Target: profilin from octopus.

Target sequence: MHDIVFVPIGYLTKTVAWKKWLHHVVKKLRNWELKEGAIVCKNGNVIAVSHQFHINMNEFKEIICCFVYQDVEMVSLMGITYCIKSISDSQLVAFNGKHYLIVSQTESMFIFFKCTTRLKSILVADWLKKTAQKIQERHY

Starting nanobody, numbered sequentially along the chain: EVQLVESGGGVVQPGGSLRLSCVASRIISDLSWYAWYRQTPGNQRDWLATILDPSSPKYADSVKGRFTVSRDNAKNTVYLQMNSLRPEDTALYYCRDVIYLYWGQGTLVTVSS

Backbone model:
Amino acid sequence: MHDIVFVPIGYLTKTVAWKKWLHHVVKKLRNWELKEGAIVCKNGNVIAVSHQFHINMNEFKEIICCFVYQDVEMVSLMGITYCIKSISDSQLVAFNGKHYLIVSQTESMFIFFKCTTRLKSILVADWLKKTAQKIQERHY
Amino acid sequence: EVQLVESGGGVVQPGGSLRLSCVASRIISDLSWYAWYRQTPGNQRDWLATILDPSSPKYADSVKGRFTVSRDNAKNTVYLQMNSLRPEDTALYYCRDVIYLYWGQGTLVTVSS
Repeated sequence: MHDIVFVPIGYLTKTVAWKKWLHHVVKKLRNWELKEGAIVCKNGNVIAVSHQFHINMNEFKEIICCFVYQDVEMVSLMGITYCIKSISDSQLVAFNGKHYLIVSQTESMFIFFKCTTRLKSILVADWLKKTAQKIQERHY
Repeated sequence: EVQLVESGGGVVQPGGSLRLSCVASRIISDLSWYAWYRQTPGNQRDWLATILDPSSPKYADSVKGRFTVSRDNAKNTVYLQMNSLRPEDTALYYCRDVIYLYWGQGTLVTVSS
């Protein structure tokens, strides 16, 4: 059985591998009401998306500022403003009245997911925190 | 892949000044995003100053008006100018790449009579 945190590498390009991984995760975690996901490189390039995703430079900078200052109350993504509910060095969780946005970072990337309920956001956040640690340990 | 090397630390009397440098091993793009931190024994690293182009630099209240962060992209170097130093500024000073999350080794600043 494939571990859903394991990223296949080797004979695939990084972009193809991350797109496959993201698609697999969204499909496997549908029970957690995981709606959308994206992977963005630290240079601002979007590596993989599950559907419609874009991030402009101002939004990218806002994400970085959230992690640096950790006293920021709001963050925007795709023109939607979210209230930050929790933040640490590696993860933020925010809510816009409808969806929870969960963002984790490693040295190389940001990983974004959305879900709909508070209870499921807690599960997704915990899972993603552990997954990002494994990604970081493997120096992806 | 980025290595950060701080320098410029040393011993200085209260009221004195020091300029710290942080050199990055790779060419820094025009979007050079760095922060300075310091750490005393037994404590977490405290944020001091951030330079995130094109925004104006930001400073912690404890150093505002005394410290200035700047950079020279041609030299891949970020600076921290520290003026009016106090004994409580004694610490190990780190620069950090806030995009890629790299830390330098640190440079020691001692402010004492």

All structures and outcomes here are computed predictions rather than measurements, and real binding may differ.

## Trial 1

What does L31P+S55Y+I99V+L101V do to the starting nanobody?

Result: It is predicted to impair binding. In the starting design, our first incumbent, L31 rests on target M57, I99 lies against target K42 and hydrogen-bonds to it through the backbone, and L101 meets target Q105 and E107. Binder S55 has no steady partner. Shorter side chains may loosen this packing, but the variant cannot be placed reliably, so its contacts are unknown.

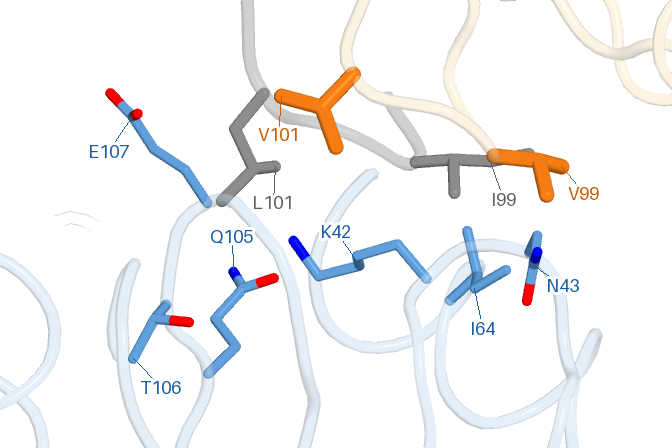
I99V+L101V near target K42, Q105 and E107, with old side chains gray, new ones orange and target residues blue. Only one of the repeated predictions is pictured each time, with dashes for its possible hydrogen bonds; some don't hold up in repeat predictions, and the text doesn't count them.

## Trial 2

How does the binder fare with L31Y+L52I+V98A+Y100F?

Result: The set is predicted to be harmful. Binder V98 normally touches target V68 and Y100 leans on target K42, while L52 only grazes target C65 and Y69. Alanine may give up hydrophobic contact, and tyrosine at 31 adds bulk near target M57. The variant's position is too uncertain to confirm either explanation.

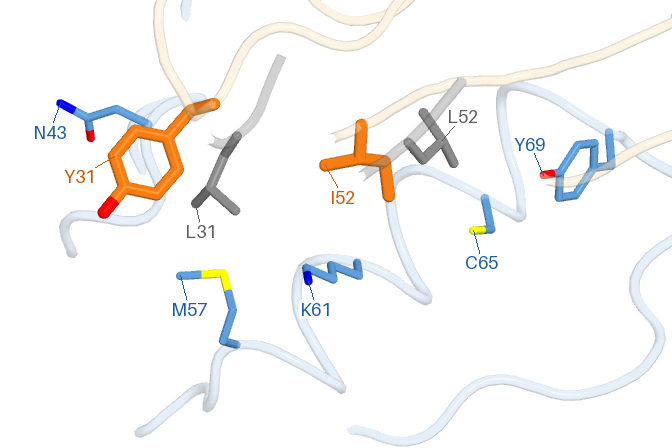
L31Y+L52I with target M57, C65 and Y69.

## Trial 3

What follows from W33F+V98N+I99V+L101R?

Result: Binding is predicted to be impaired, and no dependable complex emerges. In the incumbent, W33 covers M57, F60, K61 and I64 on a target helix. Phenylalanine offers less surface there, and polar asparagine may be a poor partner for target V68, though neither mutation is tested alone.

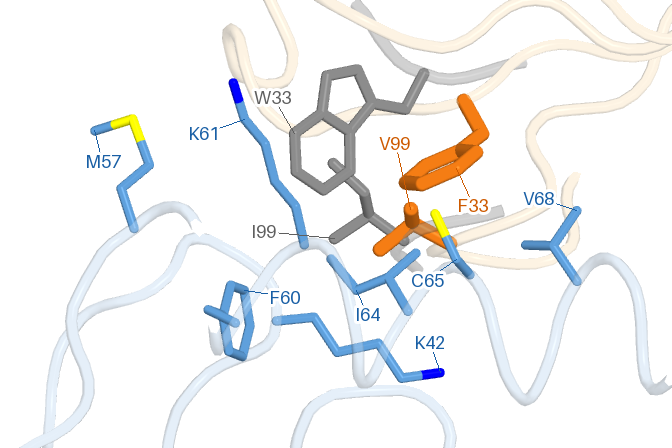
W33F+I99V with target K42, M57, F60, K61 and I64.

## Trial 4

How does L31F+K58L+I99Q+Y100R affect binding?

Result: It is predicted to be harmful. The mutations replace binder K58, which lies against target Y69, along with side chains touching target M57 and K42. Arginine at 100 could be repelled by that lysine, but this is an inference, since the new arrangement is unresolved.

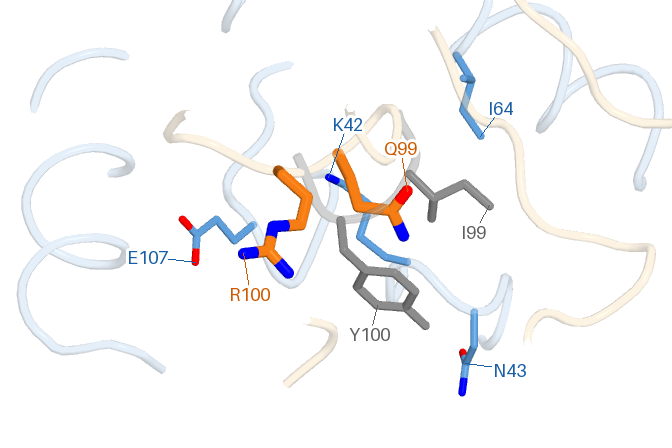
I99Q+Y100R laid onto the incumbent's pose, near target K42 and N43.

## Trial 5

What happens with K58H+V98A+Y100W+L101I?

Result: This combination is predicted to impair binding. It alters the binder's contacts with target Y69, V68, K42, Q105 and E107 all at once, and yields no trustworthy placement. V98A again removes hydrophobic surface, making it a suspect without establishing a cause.

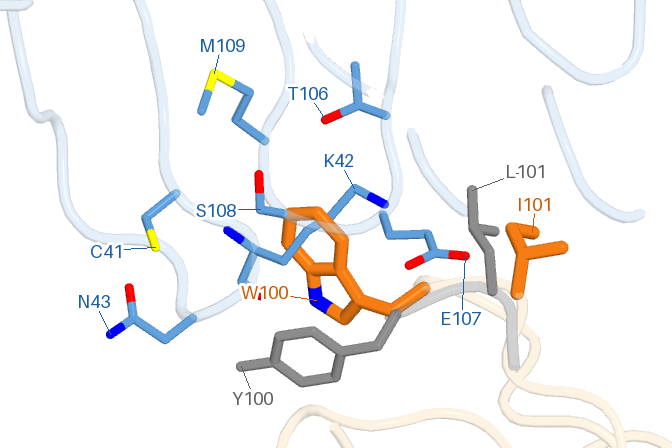
Y100W+L101I overlaid on the incumbent's pose, beside target K42, N43, E107 and S108.

## Trial 6

What is the effect of L31F+W33F+S55D+Y100R?

Result: The effect is predicted to be harmful. Both CDR1 side chains touching target M57 change shape, and arginine again replaces the ring beside target K42. Poorer packing or charge repulsion could be responsible, but the variant's contacts cannot be read.

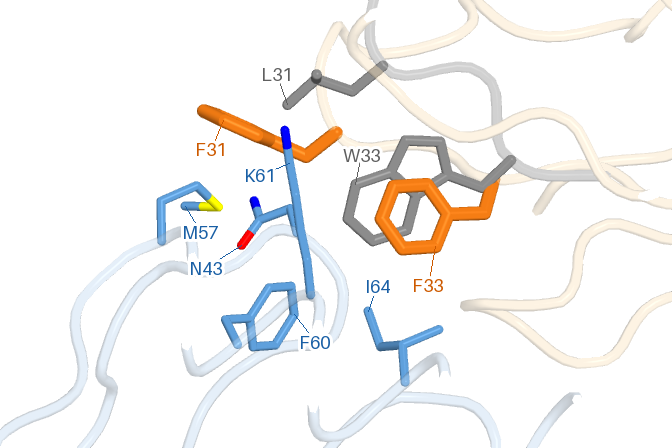
L31F+W33F with target M57, F60, K61 and I64.

## Trial 7

How does the binder respond to I28N+I99V?

Result: The pair is predicted to be helpful, and the variant becomes the incumbent. Valine is smaller than isoleucine but similarly branched, and it keeps both the packing and the backbone hydrogen bond with target K42. Binder position 28 has no steady contact before or after, and L31 loses its contact with target M57. These contacts do not explain the gain.

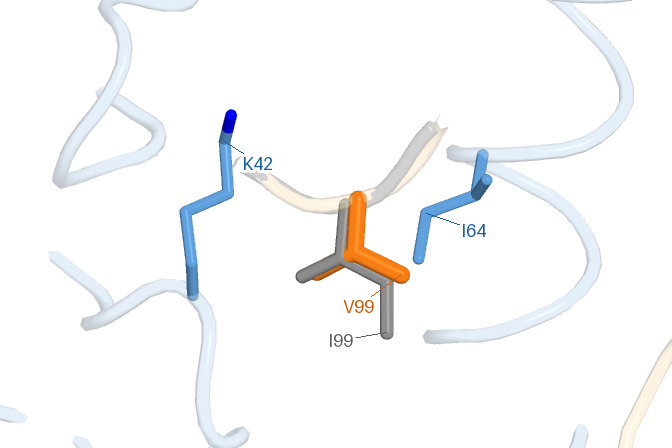
I99V beside target K42 and I64.

## Trial 8

What does L52D+D53Q+L101I+Y102E do to this incumbent?

Result: It is predicted to impair binding severely. Binder L52, D53 and Y102 only brush target C65, K61 and E107, respectively, while L101 sits against Q105 and E107. No reliable complex is found. Glutamate at 102 may repel target E107, and aspartate at 52 may be costly to bury.

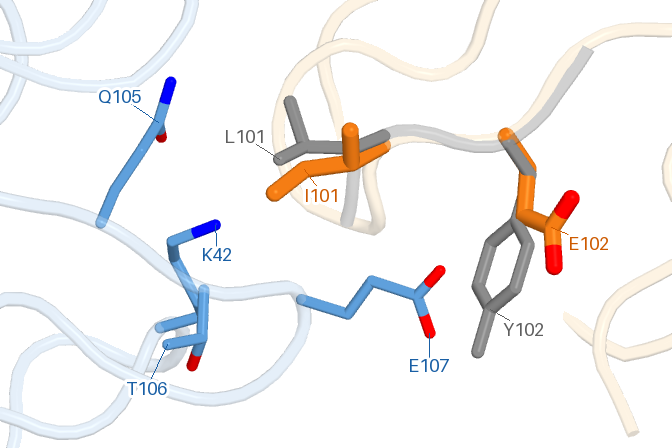
L101I+Y102E laid onto the incumbent's pose, near target Q105 and E107.

## Trial 9

What comes of W33F+L101R?

Result: The pair is predicted to be very harmful. It shrinks the ring that now rests on target K61 and I64, and replaces the leucine against target Q105 and E107 with a long, charged side chain. Although E107 is acidic, the variant has no settled position that would support a salt bridge.

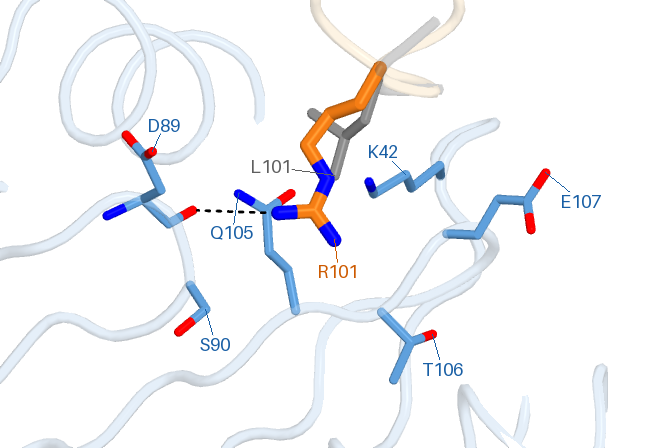
L101R among target K42, D89, Q105 and E107.

## Trial 10

How does D53N+P54Q+Y100H+L101Q compare with the incumbent?

Result: Binding is predicted to be greatly impaired. Histidine and glutamine offer less nonpolar surface to target K42, Q105 and E107 than binder Y100 and L101 do. Binder P54 has no steady contact, but replacing it could loosen CDR2. With the placement uncertain, both ideas remain conjecture.

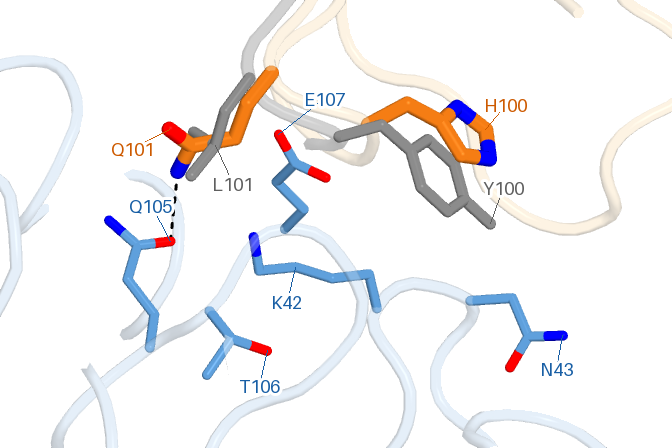
Y100H+L101Q near target K42, Q105 and E107.

## Trial 11

What if the binder carries W33F+Y100W?

Result: This is predicted to be harmful. The ring against target K61 and I64 gets smaller, while the one against target K42 gets larger. Both positions stay aromatic, yet the variant does not dock convincingly, leaving no new contacts to explain the loss.

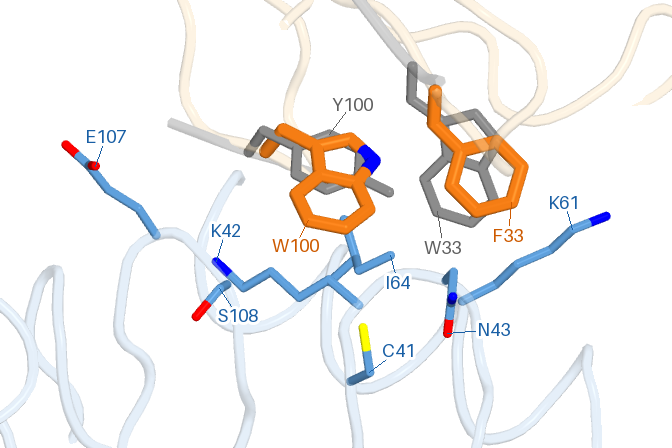
W33F+Y100W with target K42, N43, K61 and I64.

## Trial 12

Where does W33V+D53Y+K58I+Y102N lead?

Result: It is predicted to impair binding sharply, with no credible bound arrangement. Valine may be too short to span target K61 and I64 as binder W33 does. Isoleucine likewise lacks the reach of binder K58 along target Y69. The other mutations affect only glancing contacts but may also contribute.

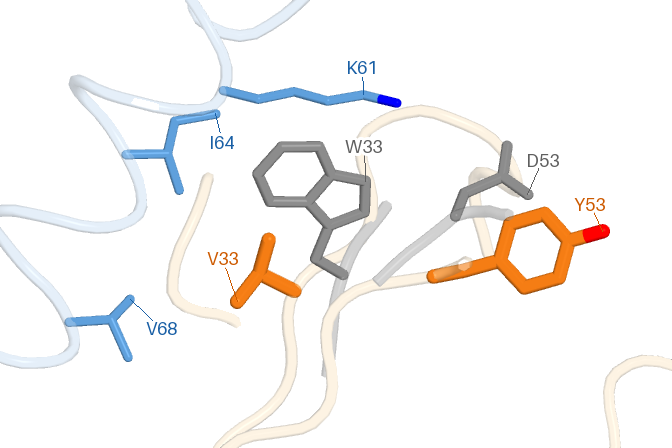
W33V+D53Y near target K61, I64 and V68.

## Trial 13

What does D30S+D53P+V98L+L101R change?

Result: The set is predicted to be very harmful. Binder D30 and D53 have little contact to lose, whereas V98 touches target V68 and L101 touches Q105 and E107. Enlarging both CDR3 side chains may disturb the fit in this background, although the resulting geometry is unclear.

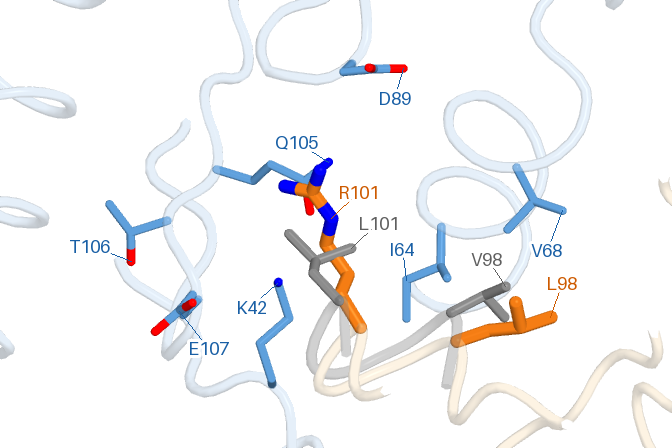
V98L+L101R with target V68, D89, Q105 and E107.

## Trial 14

How does the binder fare with W33F+D53P+K58R+Y100W?

Result: The set is predicted to improve binding, and all of it is carried forward. Binder W100 retains target K42 and extends to N43 and S108. R58 stays against target Y69 and adds a salt bridge to D71. F33 keeps target K61 and I64, while P53 gives up a faint contact with K61. The binder also shifts, bringing L31 against target N43, M57 and F60.

W33F+Y100W alone is predicted to be harmful in trial 11, so D53P, K58R or both make the difference. The new salt bridge is a plausible reason.

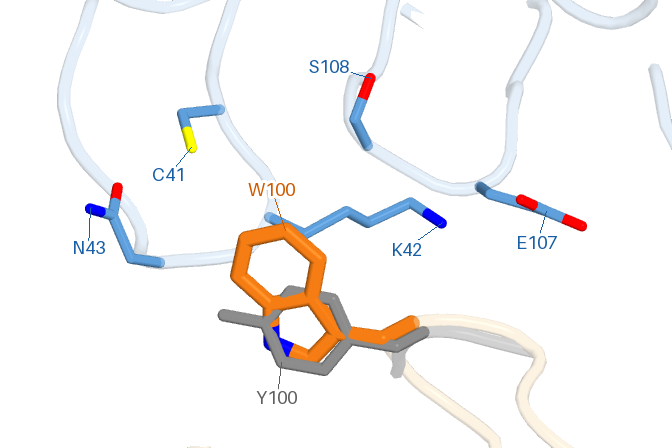
Y100W beside target C41, K42, N43 and S108.

## Trial 15

What happens with L31I+F33M+W100Y+L101I?

Result: Binding is predicted to be strongly impaired, and the variant cannot be positioned with confidence. Returning to tyrosine may forfeit binder W100's reach to target N43 and S108. Changing the branching at 31 and removing the ring at 33 may also weaken packing along target M57, F60, K61 and I64.

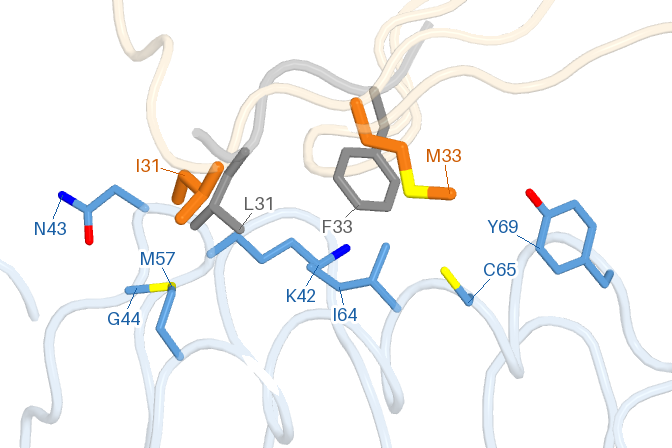
L31I+F33M near target N43, M57, I64 and C65.

## Trial 16

What is the effect of D30S+L52S+W100L+L101R?

Result: It is predicted to be harmless but no real gain, so the incumbent stays. Binder L100 keeps target K42 but loses N43 and S108. R101 exchanges target Q105 and E107 for a hydrogen bond to the backbone of D89, while approaching the positive K42. Both serines make only slight contact.

Elsewhere, binder L31 gains target I64, F33 gains target C65 and V68, and framework W47 leaves target Y69. The gains and losses may roughly cancel.

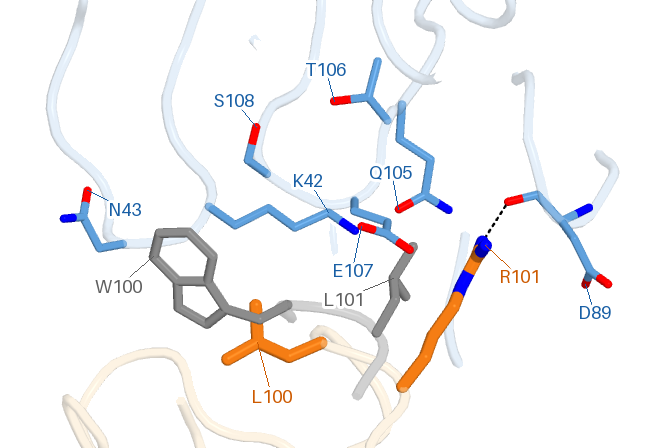
W100L+L101R with target K42, N43, D89 and S108.

## Trial 17

What does D30S+L101R do?

Result: The pair is predicted to be very harmful, with no reliable placement. Binder D30 only skims target M57 and K61, so suspicion falls on trading L101's packing for a positive charge near target K42. The same pair is tolerated alongside L52S+W100L in trial 16, so its cost depends on the other binder residues.

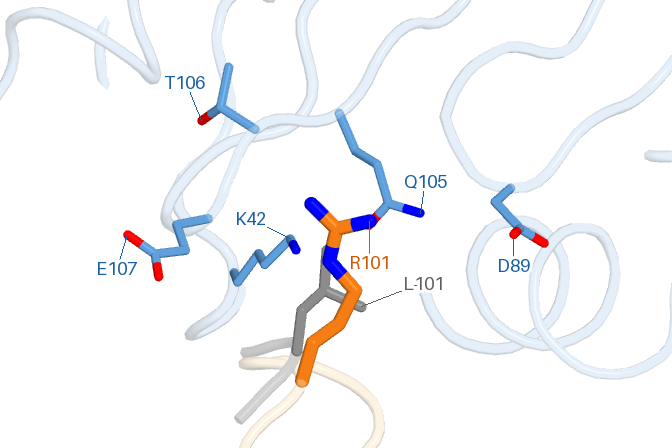
L101R near target K42, D89, Q105 and E107.

## Trial 18

How does L52N+P54D+V98L+L101R affect binding?

Result: It is predicted to be helpful, and the variant becomes the incumbent. Where binder L52 hardly reaches target Y69, N52 rests against it and forms a hydrogen bond. L98 preserves the contact with target V68, and position 54 still has no steady partner. R101 leaves target Q105 and E107 to lie against D89 and hydrogen-bond to its backbone, despite the nearby charge of K42.

Binder N28 now hydrogen-bonds to the backbone of target N43. L31 trades target M57 for I64, F33 gains target C65, and W47 loses target Y69. The added hydrogen bonds may explain the gain, but no single mutation can be credited.

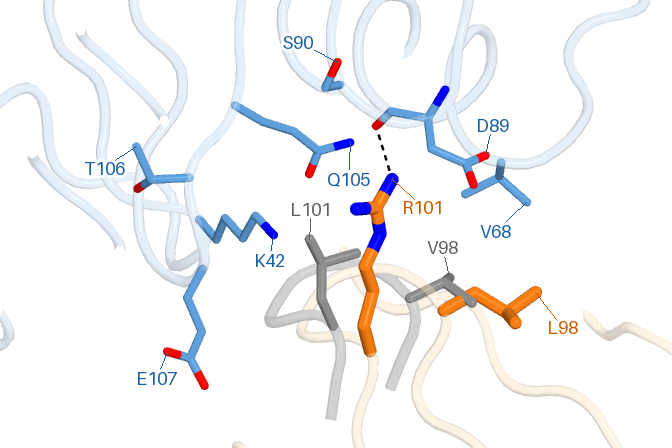
V98L+L101R with target K42, V68 and D89.

## What does this target want from a binder?

The best design comes from trial 18 and is predicted to bind far better than the start, with a confidently modelled interface. It carries I28N+W33F+L52N+D53P+P54D+K58R+V98L+I99V+Y100W+L101R.

Final sequence: EVQLVESGGGVVQPGGSLRLSCVASRINSDLSFYAWYRQTPGNQRDWLATINPDSSPRYADSVKGRFTVSRDNAKNTVYLQMNSLRPEDTALYYCRDLVWRYWGQGTLVTVSS

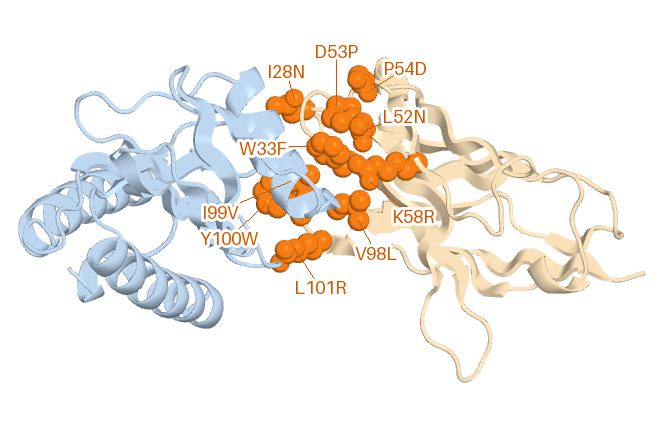
The whole final complex, with the target pale blue, the binder pale orange and mutated side chains as orange spheres.

The predictions favor hydrophobic cover along the target helix from F60 to Y69. In the final design, binder L31 meets F60, K61 and I64 there, aromatic F33 spans I64, C65, V68 and Y69, and L98 adds to the packing at V68. Around target Y69, they favor polar side chains that also pack: binder T50, the hydrogen-bonding N52, and R58, which pairs with target D71.

At the target's K42–N43 loop, they favor a branched hydrophobic residue at binder position 99 that keeps its backbone hydrogen bond to K42. A large aromatic at 100 can reach target C41, K42, N43 and S108. Binder N28 and the backbone of D30 add hydrogen bonds to target N43 and K61, respectively.

Arginine at binder position 101 is a conditional choice. It reaches target D89 only in variants that also have a small, neutral polar residue at 52, and every variant pairing it with L52 fares worse. The predictions also disfavor sets with a nonaromatic residue at 33, alanine or asparagine at 98, or arginine at 100, though none of these is tested alone. They favor judging mutations in combination, since W33F, Y100W and L101R each appear in both harmful and helpful sets.